The target is a polynucleotide kinase (PNKP) phosphatase domain-containing protein from an Actinomycetota bacterium, and the sequence here may be just one domain of it.

Target sequence: MPTAGRTEPELPPAVIVDLDGTLTSAAWREHHLAGPGRKDWPAFFAGMARDAPVQPLVDLVNWLADDATIVLLTGRPDDHEPAVRRWLADHGVTYHLLFMRPGGDRRPDTVVKREIYRRDIAPRHDVRFAIDDRPGVTEMWREEGVYVLTAVDPALDPLESDPPD

The binder is a 90-residue minibinder that starts out as: QKHISKKFKQIAQFLLRIVFRKVKKVKSDKDSSDDSAEARLIKAQRLFRTLIKLMKPENGGSSSDIEEFEQLIEEMFKRFKRELEKERRR

A model of the two together, with the target as the first chain:
């Protein structure tokens, strides 16, 4: 006979974090295209392994990782998974789970991310919020009942300049 | 709209618990890490401010709940800063 006060175990808290445009940024590379001189397209288009980190968000994710499961969810095709994991390691990103678009799946990001969320994340985690930068995807999170923090370009954001109290 | 406020309160409670735990850890570990307790507190405050800035655009300037939450947490940081300064002056 079950105990009256016992129910199913509480799911662990999690935060879903996007990769491209959230933890990685092209803003650091735009100086390669600016100014009067020749544009440095090779530096700008350096592969995924060369994307600059959005350091304030990397720091935030690392700070949260002791208190929540960090679930990375990206629309990048999974044939790039070794490069993604290397990038994450090279930049000291602490995460617990990584979900990627299945290779060959050409559906919109919203469809792919919603499917992965419902199938692989929501049944096992109490998702507290998501961080994502794309308007269609942020609306998808709201439709799923997940509070979403919309990433802006932190390189242009004065968040890093706040003085101590 | 009321759904959004309820969900915000749940997130704020979650974040408040995290901040409180981080600050308590700063006080308990003050002599045992590579960073000073003051440096860890400043880092926690900076990261909280990053979160707040990300939360504000989501609400489209419906900001009274976020501003109240921000003020609560900033006051908590000020109190802990004063406590650390008192301990250092000994």
């Amino acid at each position: 006979m079950p105990t009256a006060g016992r129910t199913e175990p509480e799911l662990p808290p999690a935060v879903i974090v996007d990769l491209d445009g959230t933890l990685t940024s092209a803003a650091w590379r735009e100086h390669h295209l600016a100014g009067p001189g020749r544009k440095d397209w090779p530096a700008f288009f350096a592969g995924m392994a060369r994307d600059a980190p959005v350091q304030p968000l990397v720091d935030l994710v690392n700070w949260l990782a002791d208190d929540a499961t960090i679930v990375l969810l990206t629309g990048r095709p999974d044939d790039h998974e070794p490069a993604v994991r290397r990038w994450l390691a090279d930049h000291g990103v602490t995460y617990h789970l990584l979900f990627m678009r299945p290779g060959g799946d050409r559906r919109p990001d919203t469809v792919v991310k919603r499917e992965i969320y419902r199938r692989d994340i929501a049944p096992r985690h109490d998702v507290r919020f998501a961080i994502d930068d794309r308007p269609g995807v942020t609306e998808m999170w709201r439709e799923e009942g997940v509070y979403v923090l919309t990433a802006v370009d932190p390189a242009l954001d004065p968040l890093e300049s706040d003085p101590p109290d | 709209q009321k759904h959004i406020s309820k969900k915000f309160k749940q997130i704020a409670q979650f974040l408040l618990r995290i901040v409180f735990r981080k600050v308590k850890k700063v006080k308990s570990d003050k002599d045992s890490s590579d960073d000073s307790a003051e440096a860890r507190l400043i880092k926690a405050q900076r990261l909280f401010r990053t979160l707040i800035k990300l939360m504000k655009p989501e609400n489209g300037g419906s900001s009274s709940d976020i501003e109240e939450f921000e003020q609560l947490i900033e006051e908590m940081f000020k109190r802990f800063k004063r406590e650390l300064e008192k301990e250092r002056r000994r």

The site includes a target helix carrying Leu57, Asp59, Leu60 and Trp63, followed by a loop with Asp66 and Asp67. Nearby lie Pro13, Arg128, Phe129 and the stretch from Tyr147 to Leu156. The binder meets this surface mainly with its first two helices. All structures and binding effects described here are computed predictions, not lab measurements.

## Design 1: Met55 and Lys78

With leucine in place of both Met55 and Lys78, the binder is predicted to bind worse than the running best, for now the starting design. Met55, in the loop after the second helix, packs against the target's Tyr147 and Leu149. Leucine keeps Leu149 and picks up Leu57 and Ala151, but lets go of Tyr147. The pose shifts, and binder Ile11 loses target Arg128.

Position 78, in the third helix, has no lasting target contact either way. That makes the loop mutation the likelier cause, though it isn't tested alone.

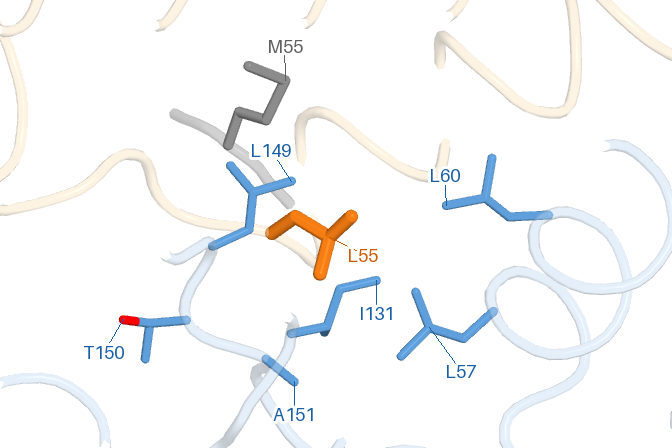
Leucine in place of Met55 near target Leu57, Leu149 and Ala151, with the old binder overlaid on the new pose, the old side chain gray, the new one orange and target residues blue. Dashes in these pictures mark polar contacts in a single prediction; only those that persist from model to model count as bonds in the text.

## Design 2: Phe14 and Leu47

Binding with glutamine in place of Phe14 and isoleucine in place of Leu47 is predicted to be far worse than that of the running best. Phe14, in the first helix, lies against the target's Pro13, Arg128 and Phe129. Glutamine keeps only Arg128, to which it adds a hydrogen bond, and binder Ile18 comes off target Trp63.

Isoleucine at 47, in the second helix, retains leucine's contacts with target Asp59, Leu60 and Trp63. Suspicion therefore falls on the missing aromatic ring.

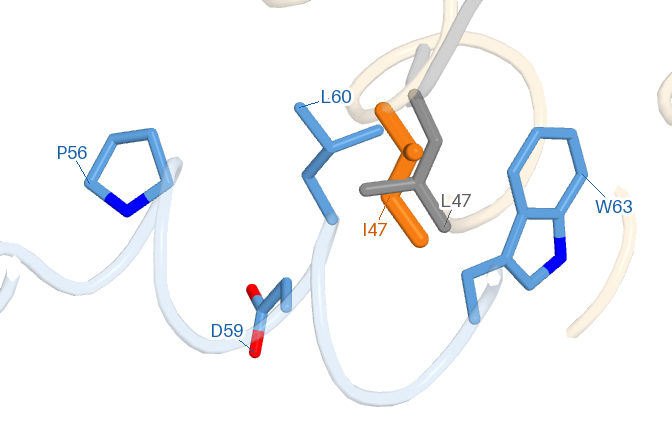
Isoleucine in place of Leu47, beside target Asp59, Leu60 and Trp63.

## Design 3: Phe14 and Lys22

Here's the takeaway for leucine in place of Phe14 and glutamate in place of Lys22: predicted binding deteriorates sharply. Leucine is hydrophobic, yet it reaches only Arg128 of the ring's target partners, and binder Ile11 loses that same arginine.

Lys22, also in the first helix, forms salt bridges with the target's Asp66 and Asp67 and hydrogen-bonds to the backbone of Trp63. Glutamate keeps only the packing on Trp63 and brings negative charge to an acidic loop. Either mutation could plausibly account for the drop.

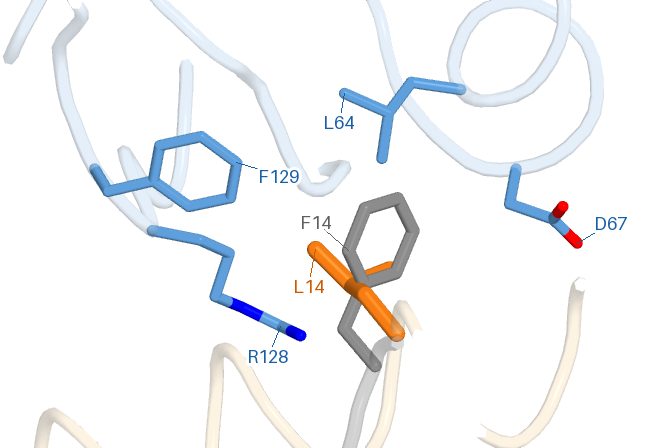
Leucine in place of Phe14 near target Arg128 and Phe129, with the old binder overlaid on the new pose.

## Design 4: Ile11

The variant with aspartate in place of Ile11 is predicted to be a far worse binder than the running best. Ile11 sits one helical turn before Phe14 and packs on the target's Arg128 and Tyr147. Aspartate still touches the arginine, but forms no salt bridge and loses the tyrosine, while binder Phe14 loses target Phe129. This spot seems to need nonpolar bulk, even with a positive charge next door.

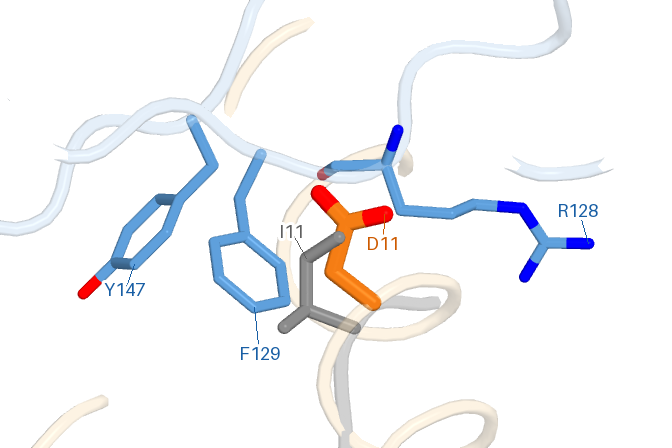
Aspartate in place of Ile11, with target Arg128, Phe129 and Tyr147.

## Design 5: Leu54

With glutamate in place of Leu54, computed binding is worse than that of the running best. Leu54, at the end of the second helix, rests on the target's Leu57 and Leu149. Glutamate gives up both and only grazes Val152, and the pose moves. A carboxylate is costly to bury between leucines, which probably explains the retreat.

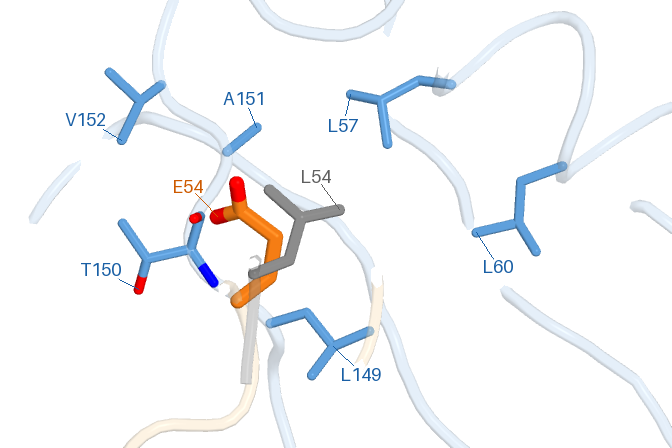
Glutamate in place of Leu54, near target Leu57, Leu149 and Val152.

## Design 6: Lys7 and Glu58

Put leucine in place of Lys7 and tryptophan in place of Glu58, and predicted binding holds roughly steady. Lys7, in the first helix, hydrogen-bonds to the backbone of target Gly145 and leans on Tyr147, whereas leucine just packs against Gly145. In the binder's loop, Glu58 only brushes target Arg142 and Thr150, while tryptophan settles on Val152.

The pose shifts too. A loss and a gain may be cancelling, or neither mutation may matter much.

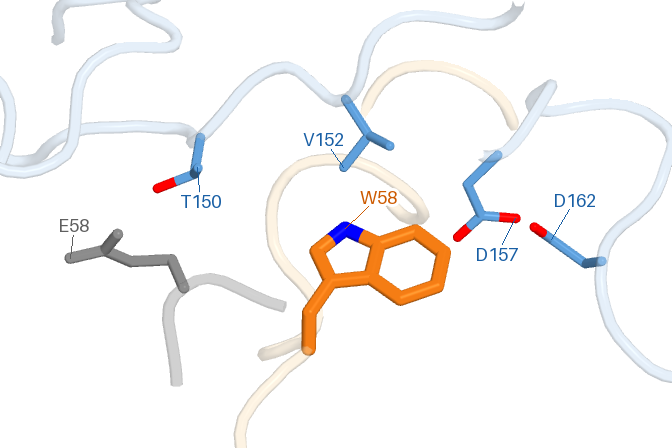
Tryptophan in place of Glu58 near target Thr150 and Val152, with the old binder overlaid on the new pose.

## Design 7: Glu58 and Asn59

The variant with glycine in place of Glu58 and threonine in place of Asn59 is expected to be about as good a binder as the running best. Both original loop residues only skim the target, Glu58 at Arg142 and Thr150, and Asn59 at Tyr147. Neither replacement makes a lasting contact, so in this pose there seems to be little to lose.

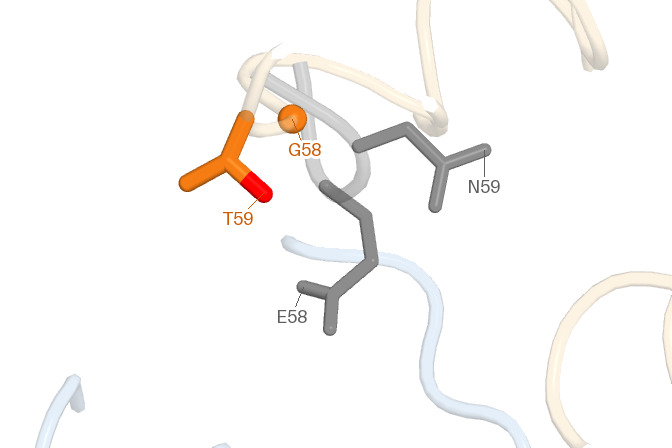
Glycine in place of Glu58 and threonine in place of Asn59, with the old binder overlaid on the new pose and no target residue close enough to draw.

## Design 8: Phe14

Binding with valine in place of Phe14 is modelled as far worse than that of the running best. Like glutamine and leucine before it, valine keeps target Arg128 but misses Pro13 and Phe129. Binder Ile11 also loses Arg128.

This time the mutation stands alone, so the effect belongs to position 14. Taken together, the variants suggest that it takes a large, flat ring to span this patch.

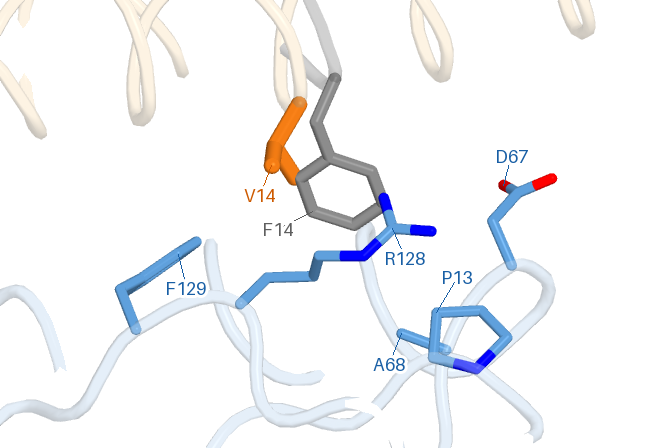
Valine in place of Phe14, facing target Pro13, Arg128 and Phe129.

## Design 9: Lys7 and Lys22

For glutamine in place of Lys7 and proline in place of Lys22, the prediction is that binding deteriorates badly. No reliable pose emerges, so there are no new contacts to read. Proline cannot reproduce Lys22's salt bridges to target Asp66 and Asp67, and it tends to disrupt helices. That makes it the stronger suspect, although glutamine could also weaken the hold on target Gly145 and Tyr147.

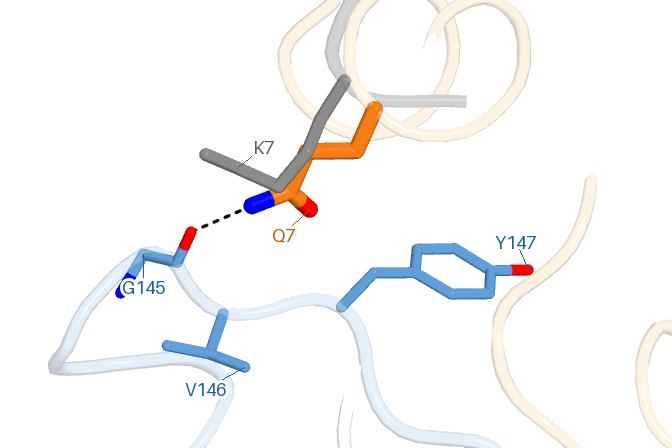
Glutamine in place of Lys7, with target Gly145, Val146 and Tyr147.

## Design 10: Leu51

With alanine in place of Leu51, the binder is predicted to do about as well as the running best. This second-helix position touches target Leu60 both before and after. The pose adjusts, bringing binder Phe48 onto target Leu60 and Trp63 and binder Leu54 onto Pro56, while binder Ile11 leaves Arg128. The neighbours appear to make up for the smaller side chain.

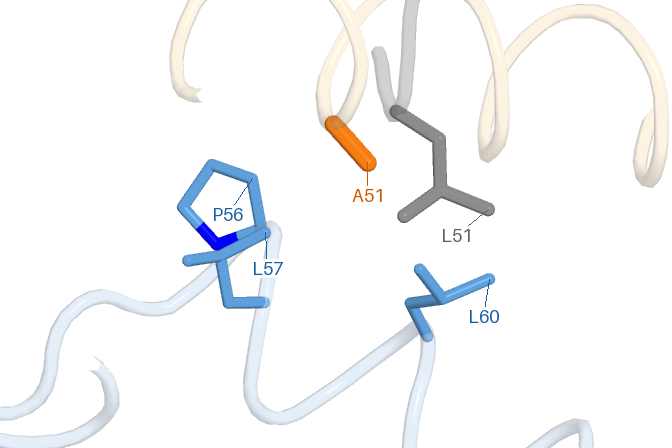
Alanine in place of Leu51 near target Pro56, Leu57 and Leu60, with the old binder overlaid on the new pose.

## Design 11: Leu47 and Glu58

Predicted binding with serine in place of Leu47 and asparagine in place of Glu58 is on par with that of the running best. Serine loses target Asp59 but still touches Leu60 and Trp63, and asparagine drops the glutamate's faint contacts. Position 47 looks tolerant despite sitting in the interface, which supports blaming the Phe14 mutation in design 2.

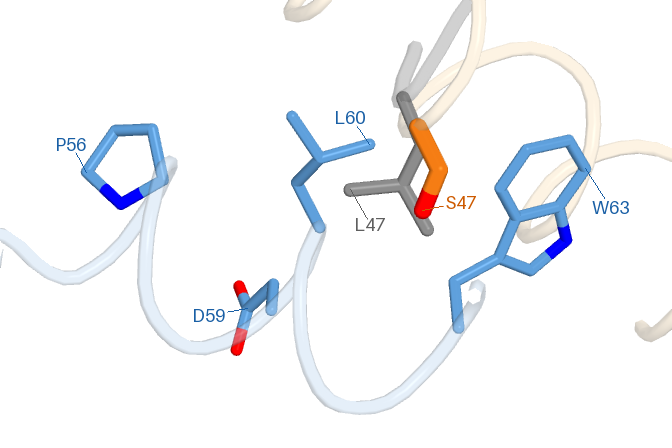
Serine in place of Leu47, beside target Asp59, Leu60 and Trp63.

## Design 12: Lys81

The takeaway for arginine in place of Lys81 is that computed binding stays about level. Neither side chain engages the target consistently from this third-helix position, and the charge is unchanged, so little effect is unsurprising.

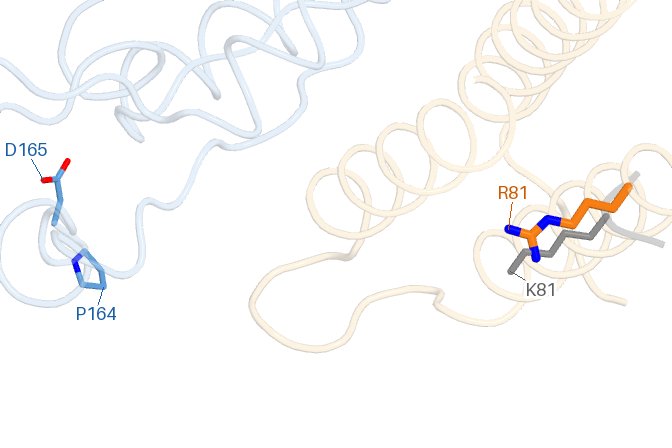
Arginine in place of Lys81, with target Pro164 and Asp165.

## Design 13: Lys53

The variant with arginine in place of Lys53 is predicted to be a better binder than the running best. Lys53, late in the second helix, has no stable target contact, while arginine just reaches the target's Asp153 and Leu156. Its longer reach and broad charged group may suit this acidic edge, though such light contact only partly explains the gain. The mutation is kept, and this becomes the running best.

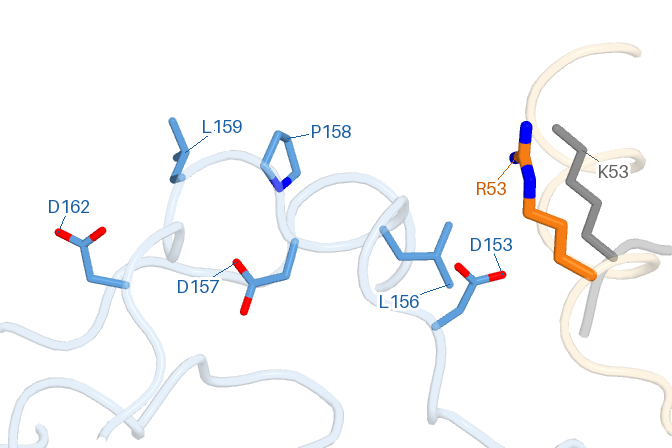
Arginine in place of Lys53, near target Asp153, Leu156 and Asp157.

## Design 14: Leu54

With phenylalanine in place of Leu54, expected binding is worse than that of the running best. In the Arg53 background, Leu54 packs on target Leu149, Thr150 and Leu156, and makes a backbone-to-backbone hydrogen bond with Thr150. Phenylalanine trades all of that for Leu57.

Binder Phe48 gains target Trp63 and binder Leu51 gains Leu149, but along the first helix Lys7, Ile11 and Phe14 lose target Tyr147, Arg128 and Phe129, respectively. Given the glutamate result as well, position 54 seems to need leucine's shape along with its hydrophobicity.

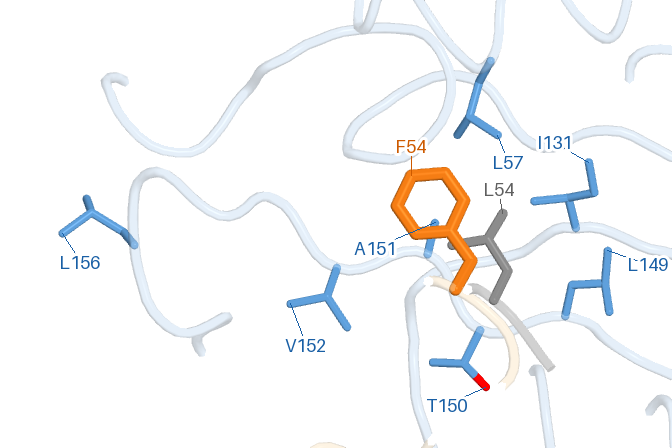
Phenylalanine in place of Leu54, among target Leu57, Leu149, Thr150 and Leu156.

## Design 15: Lys7 and Glu58

With leucine in place of Lys7 and tyrosine in place of Glu58, predicted binding deteriorates. Leucine keeps the packing on target Tyr147 but cannot hydrogen-bond to Gly145. Tyrosine swaps a glancing contact with target Arg142 for packing on Val152, and binder Leu54 gains Leu57.

The similar pair in design 6 is roughly neutral, so the lost hydrogen bond is not a sufficient explanation. Both the ring and the background differ here, and the contacts don't settle the cause.

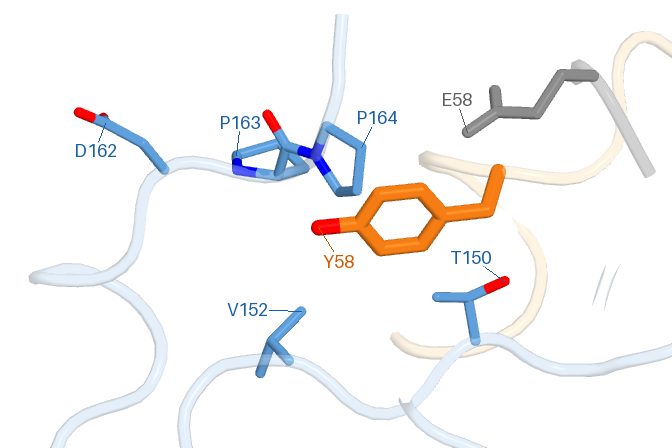
Tyrosine in place of Glu58 near target Thr150 and Val152, with the old binder overlaid on the new pose.

## Design 16: Ile18 and Leu54

The variant with tyrosine in place of Ile18 and phenylalanine in place of Leu54 is predicted to be a far worse binder than the running best. Ile18, in the first helix, normally packs on target Trp63 and Asp67, but this design has no dependable pose to compare. Phenylalanine at 54 is already unfavorable alone. The larger drop suggests that tyrosine adds trouble, perhaps by crowding Trp63.

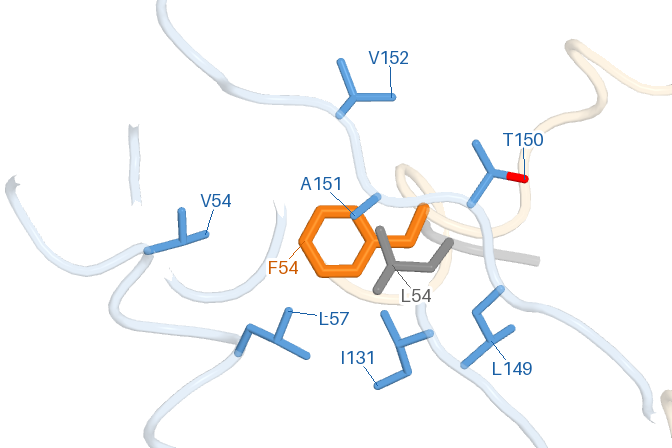
Phenylalanine in place of Leu54, with target Leu57, Leu149 and Thr150.

## Design 17: Ala44 and Glu85

Binding with serine in place of Ala44 and arginine in place of Glu85 is predicted to be better than that of the running best. Ala44, in the second helix, packs on target Trp63. Serine is small enough to keep that contact and adds a hydrogen bond to the same residue, while binder Leu51 gains target Leu149.

Position 85, in the third helix, stays out of steady contact. Serine offers the more visible explanation, but the charge reversal could help at a distance, and the two aren't separated. Both mutations carry forward into the new running best.

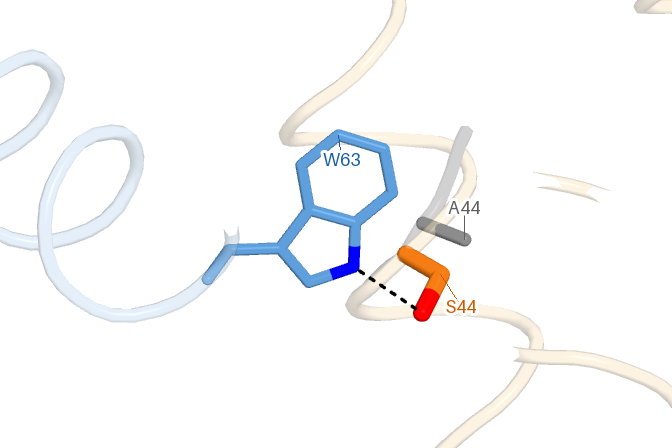
Serine in place of Ala44, next to target Trp63.

## Design 18: Arg17

Here's the takeaway for phenylalanine in place of Arg17: modelled binding is about unchanged. Arg17, in the first helix, sits close to the like-charged target Arg128. Phenylalanine removes that pairing but finds no lasting contact of its own, and binder Ile11 loses Arg128. Any repulsion relieved is apparently small or offset, and Arg17 stays.

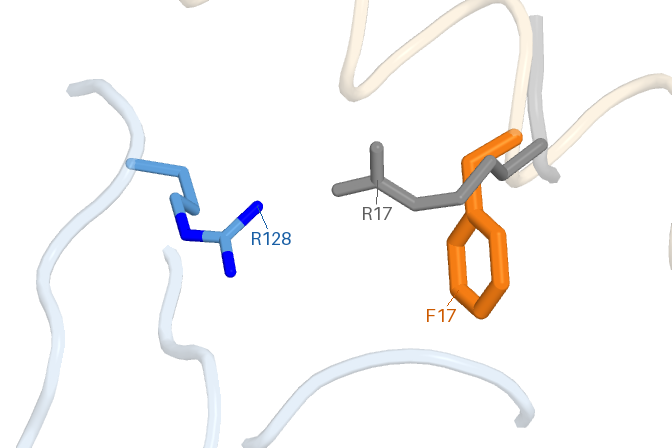
Phenylalanine in place of Arg17, near target Arg128.

## The resulting binder

The best overall is design 17, which carries serine in place of Ala44, arginine in place of Lys53 and arginine in place of Glu85. It is predicted to bind far better than the starting design, with a confidently modelled interface.

Final sequence: QKHISKKFKQIAQFLLRIVFRKVKKVKSDKDSSDDSAEARLIKSQRLFRTLIRLMKPENGGSSSDIEEFEQLIEEMFKRFKRELRKERRR

In this model, binder Arg53 forms a salt bridge with target Asp153. Binder Leu15 packs on target Phe129 and Thr50 on Pro56. Binder Asn59, marginal at the start, now hydrogen-bonds to target Arg142, Thr150 and the backbone of Val148.

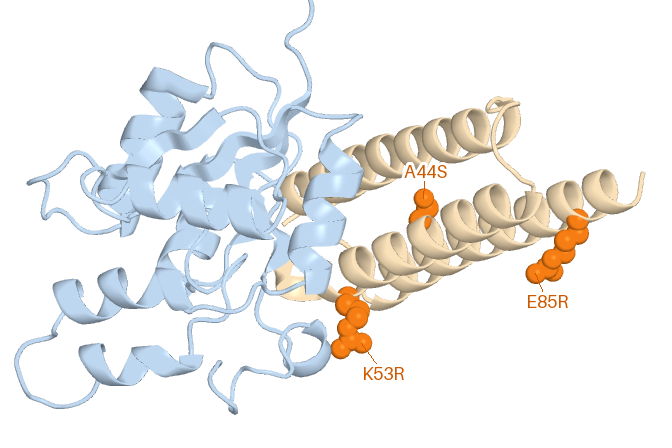
The whole final complex, with the target pale blue, the binder pale orange and the side chains that differ from the start as orange spheres.

## What this target wants

The predictions favor a nonpolar face on the binder's first helix, with phenylalanine at 14 spanning target Pro13, Arg128 and Phe129, and isoleucine at 11 against Tyr147. They also support keeping Ile18 by target Trp63, Lys22 by Asp66 and Asp67, and Met55 on Tyr147 and Leu149, though that evidence comes from paired mutations.

On the second helix, they favor leucine at 54 against target Leu149 and arginine at 53 facing Asp153. A small hydrogen-bonding residue at 44 beside Trp63 looks useful, at least together with Arg85. Binder positions 17, 47, 51 and 81 appear more forgiving, as does 58 in most variants.

The changes to avoid, by these predictions, are smaller nonaromatic residues at 14, acidic ones at 11 or 54, and phenylalanine at 54. Glutamate or proline at 22 and tyrosine at 18 are probably best avoided too.